# Fitting a nanobody to a mixed surface on a DUF3617 protein

A surface that mixes nonpolar and charged groups makes two demands of a binder. The nonpolar groups need close-fitting cover, while the charges need either a partner or continued access to water. The site on this DUF3617 family protein from Halomonas poses that problem, with methionine, proline and phenylalanine lying among arginine and acidic residues on a set of strands and loops.

The target sequence, which may be one domain of the protein: MSRKTVLEVAAIMAMMGMAPVGWASGIPEQFLGFWEKQESCSKALTFGMPDTGLIIREASIMGYEQPCDLKTILASGETTLHATFSCHFPDGSEDIDYQFEKSTQGKLQYHTEGFDSDPLVRCES

The starting binder, a nanobody of 115 residues: QVQLVESGGGLVQAGGSLRLSCAASGFTGEIYMMAWYRQAPGKEREWVAAIFVKPDSIKYADSVKGRFTISRDNAKNTVYLQMNSLKPEDTAVYYCYVFGYDSYWGQGTQVTVSA

Folding the sequences together gives this model.
Amino acid sequence: MSRKTVLEVAAIMAMMGMAPVGWASGIPEQFLGFWEKQESCSKALTFGMPDTGLIIREASIMGYEQPCDLKTILASGETTLHATFSCHFPDGSEDIDYQFEKSTQGKLQYHTEGFDSDPLVRCES
Amino acid sequence: QVQLVESGGGLVQAGGSLRLSCAASGFTGEIYMMAWYRQAPGKEREWVAAIFVKPDSIKYADSVKGRFTISRDNAKNTVYLQMNSLKPEDTAVYYCYVFGYDSYWGQGTQVTVSA
């Protein structure tokens, strides 16, 4: 059985009665995929590696040669996600906060300290 | 289901060699990265060596360059770590890592290098 890490998720509910995300085990489906700038999708898929985009899976993400494992979902909504990842570098690991947002047209942007992505599309693979 | 089966760890004297193997099975779509990580007592887990599937790129941590060699056998979905000129500071639990459908970690294999 492949292991999906069962993540303990603690999310602070909005006062409007929304259920906490604390019993969800991973990144919600609407964020999953191979995300890249539209003009770069063919190149990124051919190389199997995003450039400024991300591969987003249920419990992990991959940037350009940068794997990260999901650590904590801090807040989750229908079009937004704020989570901390343990990102693995040569000689160490660092926790990095990611903020994801989706447009109504299905494009994704993400933000970290020091970087804001362009709008990304889900590349067909 | 994806399975990572590690082997090859053990006790070795400084200056010696070990070869670690990790067989990945379960055929869960594309594999983007295969790697070895390690964690010494009291330290954070660190990237040792990685193969990125395309454009077939290999990277090493500075602390192991010239001593360790990562390789893979595509027909068997197996990744290897040849560790030469081992030093006591290489003592750690070594983990196999695969990024594909999701990320997967092996249970780890102990490498102990005695003076």
């Amino acid at each position: 059985m492949s292991r999906k890490t069962v993540l303990e998720v603690a999310a602070i509910m909005a006062m409007m009665g929304m259920a906490p995300v604390g019993w969800a085990s991973g990144i919600p489906e609407q964020f999953l995929g191979f995300w890249e700038k539209q003009e770069s999708c063919s190149k990124a898929l051919t190389f199997g590696m995003p450039d400024t985009g991300l591969i987003i899976r249920e419990a992990s993400i991959m940037g350009y040669e940068q794997p990260c494992d999901l650590k904590t979902i801090l807040a989750s909504g229908e079009t937004t996600l704020h989570a901390t990842f343990s990102c693995h570098f040569p000689d160490g690991s660092e926790d990095i906060d990611y903020q994801f947002e989706k447009s109504t047209q299905g494009k994704l942007q993400y933000h970290t300290e020091g970087f804001d992505s362009d709008p990304l599309v889900r590349c067909e693979s | 289901q994806v399975q990572l089966v590690e082997s090859g760890g053990g006790l070795v004297q400084a200056g010696g060699s070990l070869r670690l193997s990790c067989a990945a099975s379960g055929f869960t779509g594309e594999i983007y990265m295969m790697a070895w990580y390690r964690q010494a007592p009291g330290k954070e887990r660190e990237w040792v060596a990685a193969i990125f599937v395309k454009p077939d790129s290999i990277k090493y941590a500075d602390s192991v360059k010239g001593r360790f060699t990562i390789s893979r056998d595509n027909a068997k979905n197996t990744v290897y770590l040849q560790m030469n000129s081992l030093k006591p500071e290489d003592t750690a639990v070594y983990y196999c890592y695969v990024f594909g459908y999701d990320s997967y970690w092996g249970q780890g294999t102990q490498v102990t290098v005695s003076a």

All structures here are predictions, and each effect comes from comparing computed interfaces rather than from measurement. Residues are numbered sequentially along each chain, not by an antibody scheme. Every edit is made in the binder, and each mutant is built on and compared with the incumbent, the best design so far.

## CDR2 and the middle of CDR3

The edit F52→P, in CDR2, has a negative predicted effect. In the starting design the binder's phenylalanine rests against target M49 and E65, whereas the mutant cannot be placed on the target with confidence. Proline offers much less surface and restricts the backbone, and either change could be responsible.

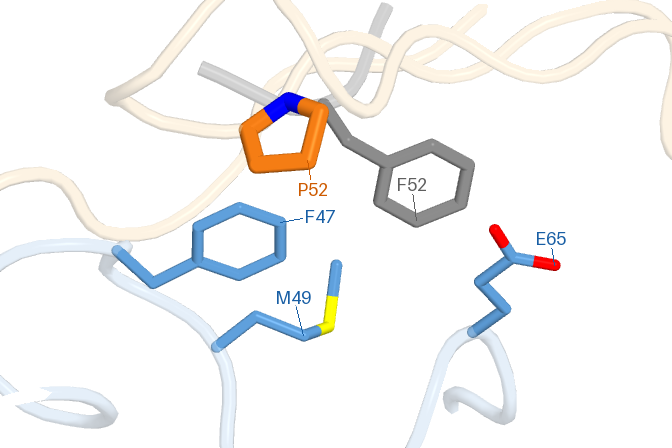
F52→P beside target F47, M49 and E65, with the old side chain gray, the new one orange and target residues blue. Dashes in these pictures mark polar contacts in a single prediction; only those that persist from model to model count as bonds in the text.

For F99→L, in CDR3, the predicted effect is negative. The binder's F99 lies across target I55, R57, S60, I61 and M62, a stretch of mostly strand residues with plenty of hydrocarbon to cover. Leucine keeps the nonpolar character but yields no reliable model of the complex, which suggests that the size or flatness of the ring matters.

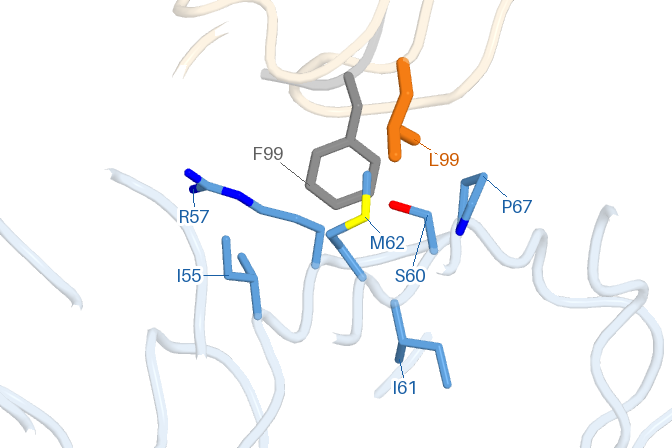
F99→L with target I55, R57, S60, I61, M62 and P67.

K59→Y, in CDR2, is negative in its predicted effect. The binder's lysine only grazes target E65, and with tyrosine the placement is uncertain. So light a contact explains little, although the edit does remove a positive charge from the neighborhood of an acid.

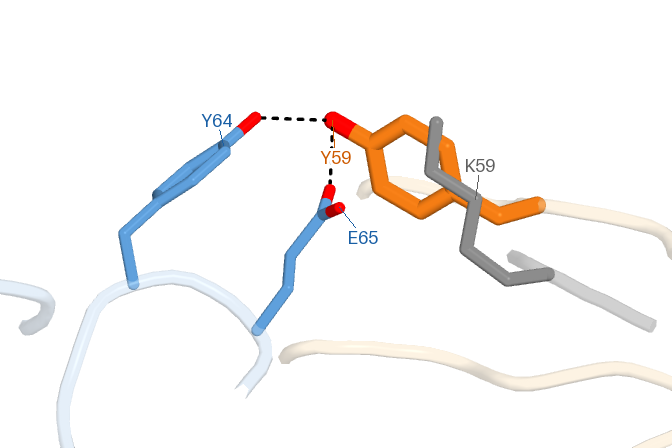
K59→Y near target Y64 and E65.

With G100→P, in CDR3, the prediction is negative. The binder's glycine makes a hydrogen bond from its backbone to target R57, and the mutant has no dependable pose. Proline lacks an amide hydrogen and cannot adopt many conformations open to glycine, so it may distort this part of the loop.

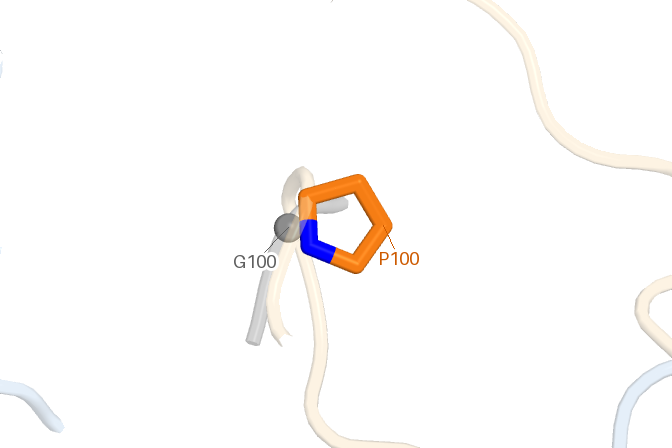
G100→P laid onto the earlier design's pose, with no target residue close enough to be drawn.

The predicted effect of F52→N is negative. A small polar amide replaces the ring that meets target M49 and E65, and no trustworthy arrangement of the two proteins emerges. Asparagine leaves the backbone freer than proline does, so the loss of the ring is the likelier common cause.

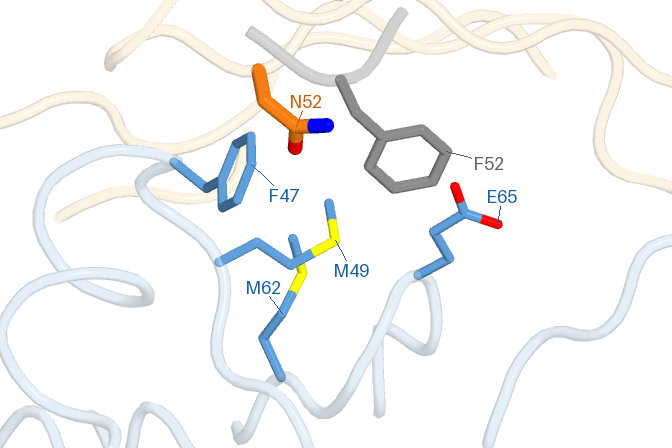
F52→N with target F47, M49, M62 and E65.

## CDR3 and the tip of CDR2

Y97→G, at the base of CDR3, gives a negative predicted effect. The binder's tyrosine sits against target P67, a familiar pairing of an aromatic ring with a proline ring. Glycine removes the whole side chain and loosens the backbone, and the mutant's position on the target is left unresolved.

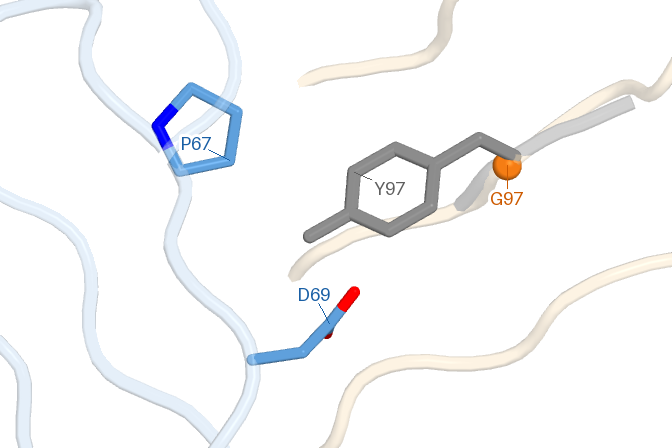
Y97→G laid onto the earlier design's pose, with target P67 and D69.

For Y97→V the computed effect is negative. Valine suits a strand and supplies some hydrocarbon, but it has much less reach toward target P67 than tyrosine. No credible pose results, so a small nonpolar group appears to be an inadequate substitute.

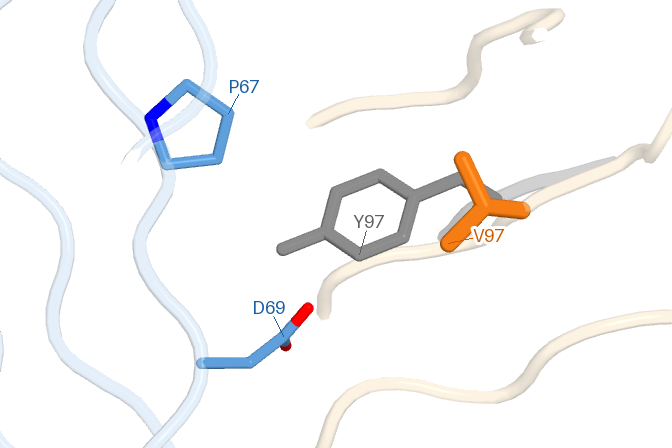
Y97→V near target P67 and D69.

F99→M carries a negative predicted effect. Methionine is long and flexible enough that it might follow the target surface from I55 to M62, yet the complex cannot be modelled with confidence. As with leucine, hydrophobicity alone does not seem to replace the binder's ring.

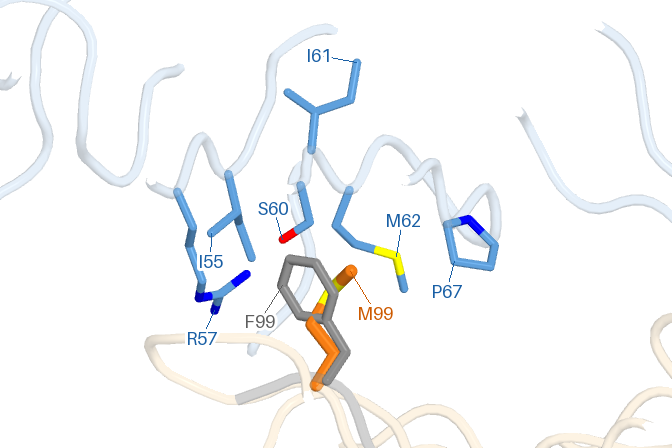
F99→M with target I55, R57, S60, I61, M62 and P67.

The edit G100→Y is predicted to have a negative effect. Tyrosine could in principle keep the backbone hydrogen bond to target R57, but the mutant finds no well-defined pose. Since two very different replacements both fall short, the loop may depend on glycine's conformational freedom or its small size.

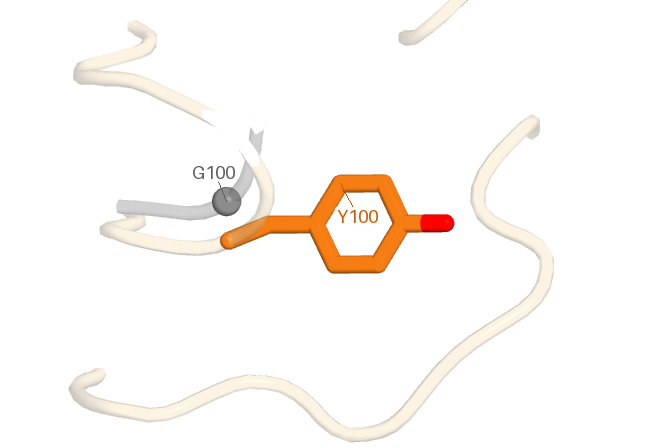
G100→Y, with no target residue close enough to be drawn.

For K54→G, in CDR2, the predicted effect is strongly positive. The binder's lysine lies against target F47, while glycine only brushes F47 and G48, and the nanobody shifts on the target. Binder W47 gains contact with target H88, binder P55 reaches target M49, and binder D62 forms a hydrogen bond with target P90, backbone to backbone. Binder Y97 leaves target P67, and binder D102 moves away from both target R57 and the like charge of target E58.

The edited residue itself touches less than before, so the benefit probably comes from letting the rest of the binder settle differently. This mutant becomes the incumbent.

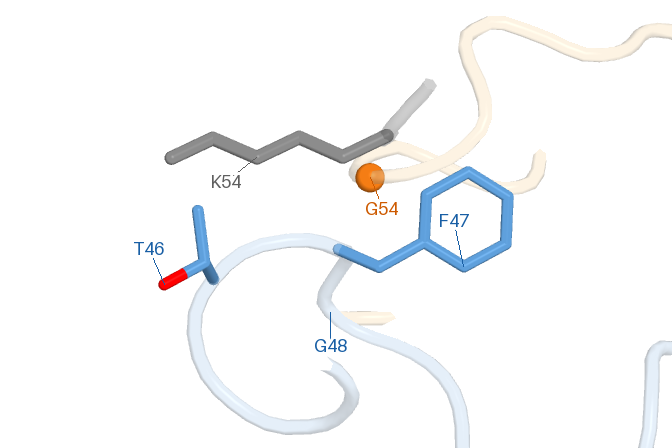
K54→G beside target T46, F47 and G48.

Y101→Q, in CDR3, has a positive predicted effect. Both residues hydrogen-bond to target R57 through their backbone, so that interaction is unchanged. The only new contact brings binder D102 back near target E58, which should if anything be unfavorable. The contacts therefore do not explain the gain. The edit is carried forward, and the incumbent now holds K54→G/Y101→Q.

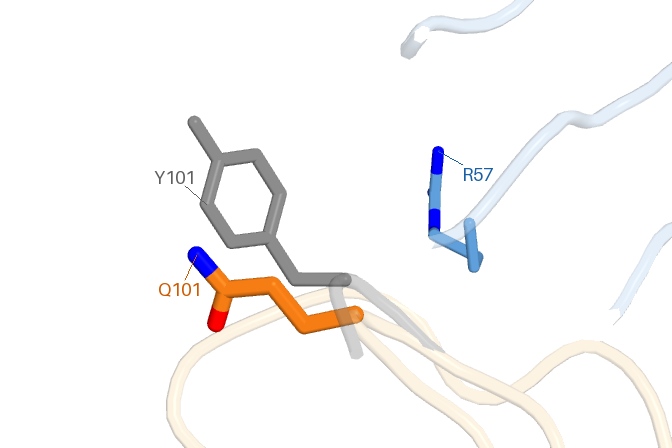
Y101→Q next to target R57.

## Around target M49, S60 and P67

F52→M produces a strongly negative predicted effect. In the incumbent, the binder's F52 touches target M62 and P67 as well as M49 and E65, bridging several parts of the site. With methionine there is no convincing pose. A flexible chain presumably cannot fill this space as a broad, rigid ring does, even when it is nonpolar.

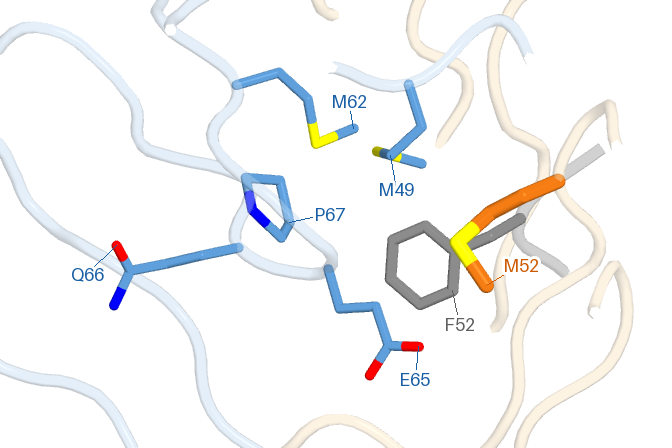
F52→M among target M49, M62, E65, Q66 and P67.

With S103→Y, in CDR3, the predicted effect is negative and large. The binder's serine hydrogen-bonds to target S60, and tyrosine trades that bond for contact with target A59 and S60. Tyrosine also has a hydroxyl, but carries it much farther from the backbone. The position seems to suit a short polar group better than added bulk.

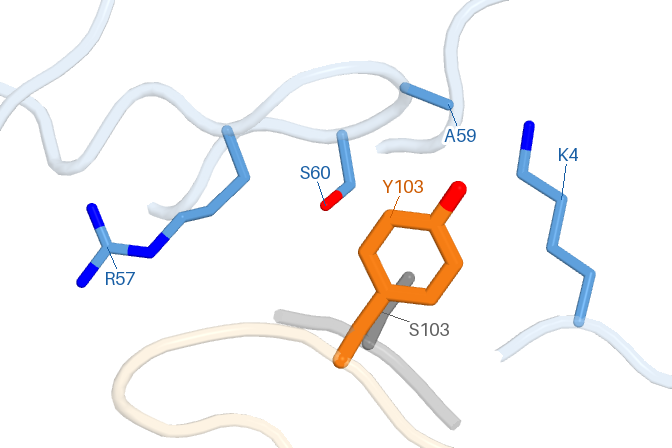
S103→Y with target K4, R57, A59 and S60.

The predicted effect is negative for F99→I. The binder's phenylalanine spans target I55, R57, S60, I61 and M62, while isoleucine retains only M62. This shrunken footprint supports the reading suggested by leucine and methionine, that an aliphatic side chain does not cover the patch as the aromatic ring does.

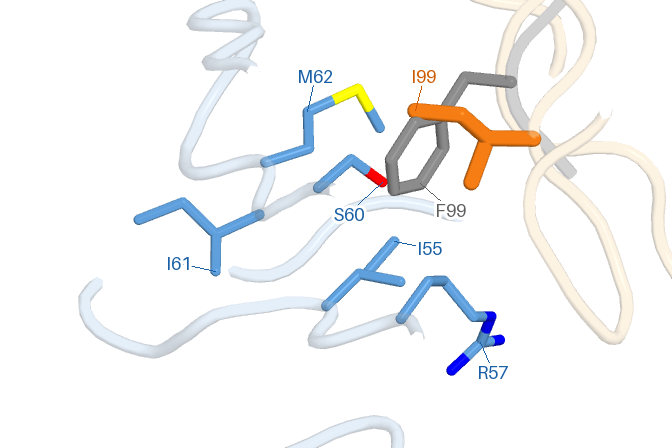
F99→I against target I55, R57, S60, I61 and M62.

P55→A, in CDR2, comes out with a negative predicted effect. The binder's proline nestles against target F47 and M49, and alanine replaces those contacts with a hydrogen bond between its backbone and that of F47. Binder D102 gains hydrogen bonds to target S60 and the backbone of target A59, and binder Y97 returns to target P67. However, binder W47 and F52 both lose P67, and F52 also loses target M62. The new bonds apparently do not repay the lost nonpolar contact, and proline's stiffness may also help to shape the loop.

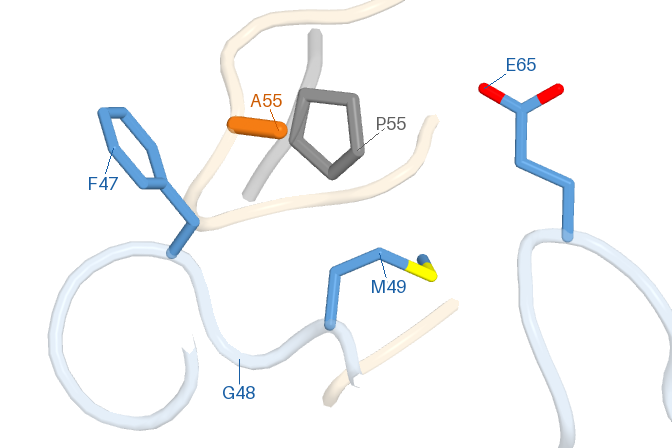
P55→A beside target F47, G48, M49 and E65.

Y97→F has a negative effect in the prediction. In the incumbent the binder's tyrosine makes only glancing contact with target S60 and D69. Phenylalanine settles against target P67, while binder W47 and F52 lose their contacts with that residue. Binder A61 gains target P90, and binder D102 bonds to the backbone of target A59.

Glycine, valine and phenylalanine all lack tyrosine's hydroxyl, which may suit these polar surroundings. That remains an inference, since no hydrogen bond from it is evident.

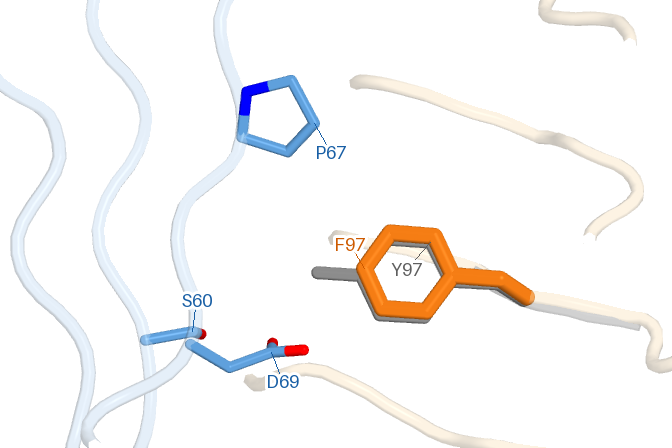
Y97→F with target S60, P67 and D69.

## Around target E65 and I55

For K59→R the predicted effect is essentially neutral. In the incumbent the binder's lysine forms a salt bridge with target E65, and arginine preserves it, although binder W47 loses contact with target P67. Taken with the earlier tyrosine mutant, this suggests that positive charge matters more here than the exact shape of the group. The incumbent keeps its lysine.

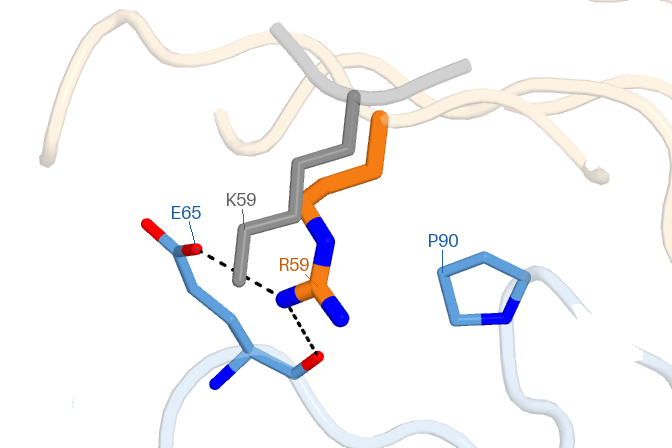
K59→R near target E65 and P90.

The edit Y32→E, in CDR1, has a large negative predicted effect. The binder's tyrosine covers target F34, G48 and I55, and glutamate gives up that patch for a salt bridge with target R57. Binder Y97 gains target P67, and binder S103 gains a hydrogen bond to target D69. Meanwhile binder W47 loses target P67 and H88, and binder F52 loses target M62. An ion pair must compete with water for both partners, and this one seems a poor exchange for the nonpolar cover.

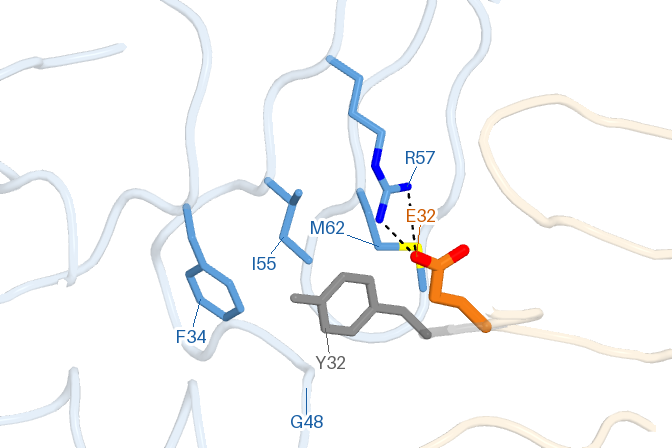
Y32→E with target F34, G48, I55, R57 and M62.

When F52→N is made in the K54→G/Y101→Q background, the predicted effect is strongly negative. Asparagine keeps target M49 but loses M62, E65 and P67, and the nanobody shifts. Binder W47 comes away from target P67, H88 and F89. New contacts of binder K59 with target E65, binder Y97 with target P67, and binder D102 with the backbone of target A59 do not compensate. The ring at position 52 appears to steady the whole pose, which fits every replacement tried there.

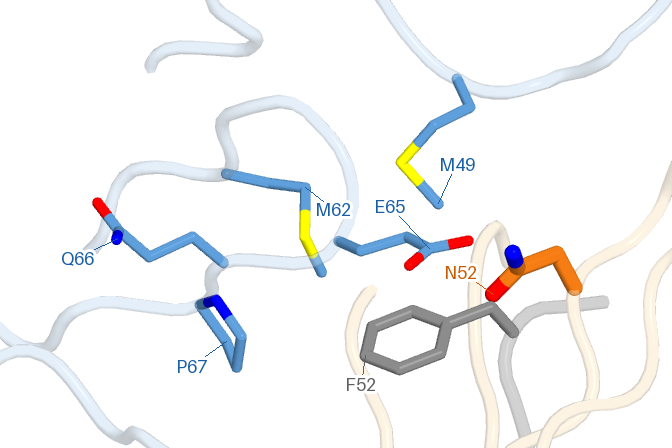
F52→N among target M49, M62, E65, Q66 and P67.

## The whole interface

The best design overall is K54→G/Y101→Q. Its predicted improvement over the starting nanobody is large, although the modelled interface is only moderately confident and actual binding is unknown.

Its sequence: QVQLVESGGGLVQAGGSLRLSCAASGFTGEIYMMAWYRQAPGKEREWVAAIFVGPDSIKYADSVKGRFTISRDNAKNTVYLQMNSLKPEDTAVYYCYVFGQDSYWGQGTQVTVSA

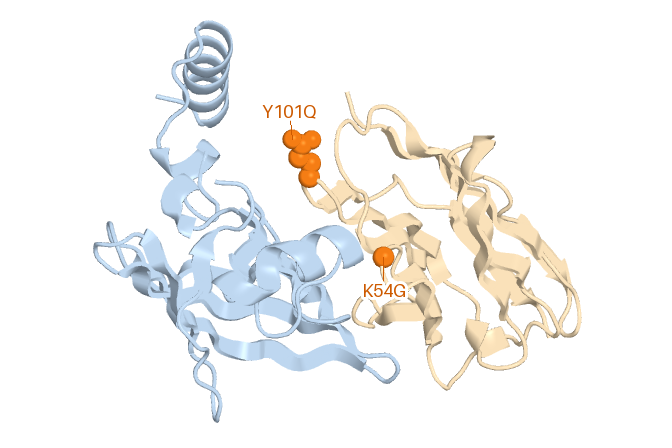
The final complex, with the target pale blue, the binder pale orange and the side chains that differ from the start as orange spheres.

The predictions favor aromatic cover for this target's nonpolar patches. Binder Y32 lies over target F34, G48 and I55, binder F52 joins target M49, M62, E65 and P67, and binder F99 spans target I55, R57 and S60 to M62. Binder M33, Y37 and W47 extend the cover across target M62, P67 and H88 to P90, although no mutant tests them. Tyrosine is also preferred at binder position 97, despite its light contact.

Around these rings, the predictions favor compact residues where the binder's loops approach the target: glycine at 54, proline at 55 against target F47 and M49, and glycine at 100 for the backbone bond to target R57. Glutamine is preferred to tyrosine at 101, for reasons that remain unclear. The favored polar partners are a binder serine at 103 for target S60 and a binder lysine or arginine at 59 for target E65.

The changes to avoid, on this computed evidence, are nonaromatic side chains at binder positions 52 and 99, proline at 100, a bulky ring at 100 or 103, and loss of the positive charge at 59. The predictions also weigh against giving up nonpolar contact at binder positions 32 and 55 for a new salt bridge or hydrogen bond.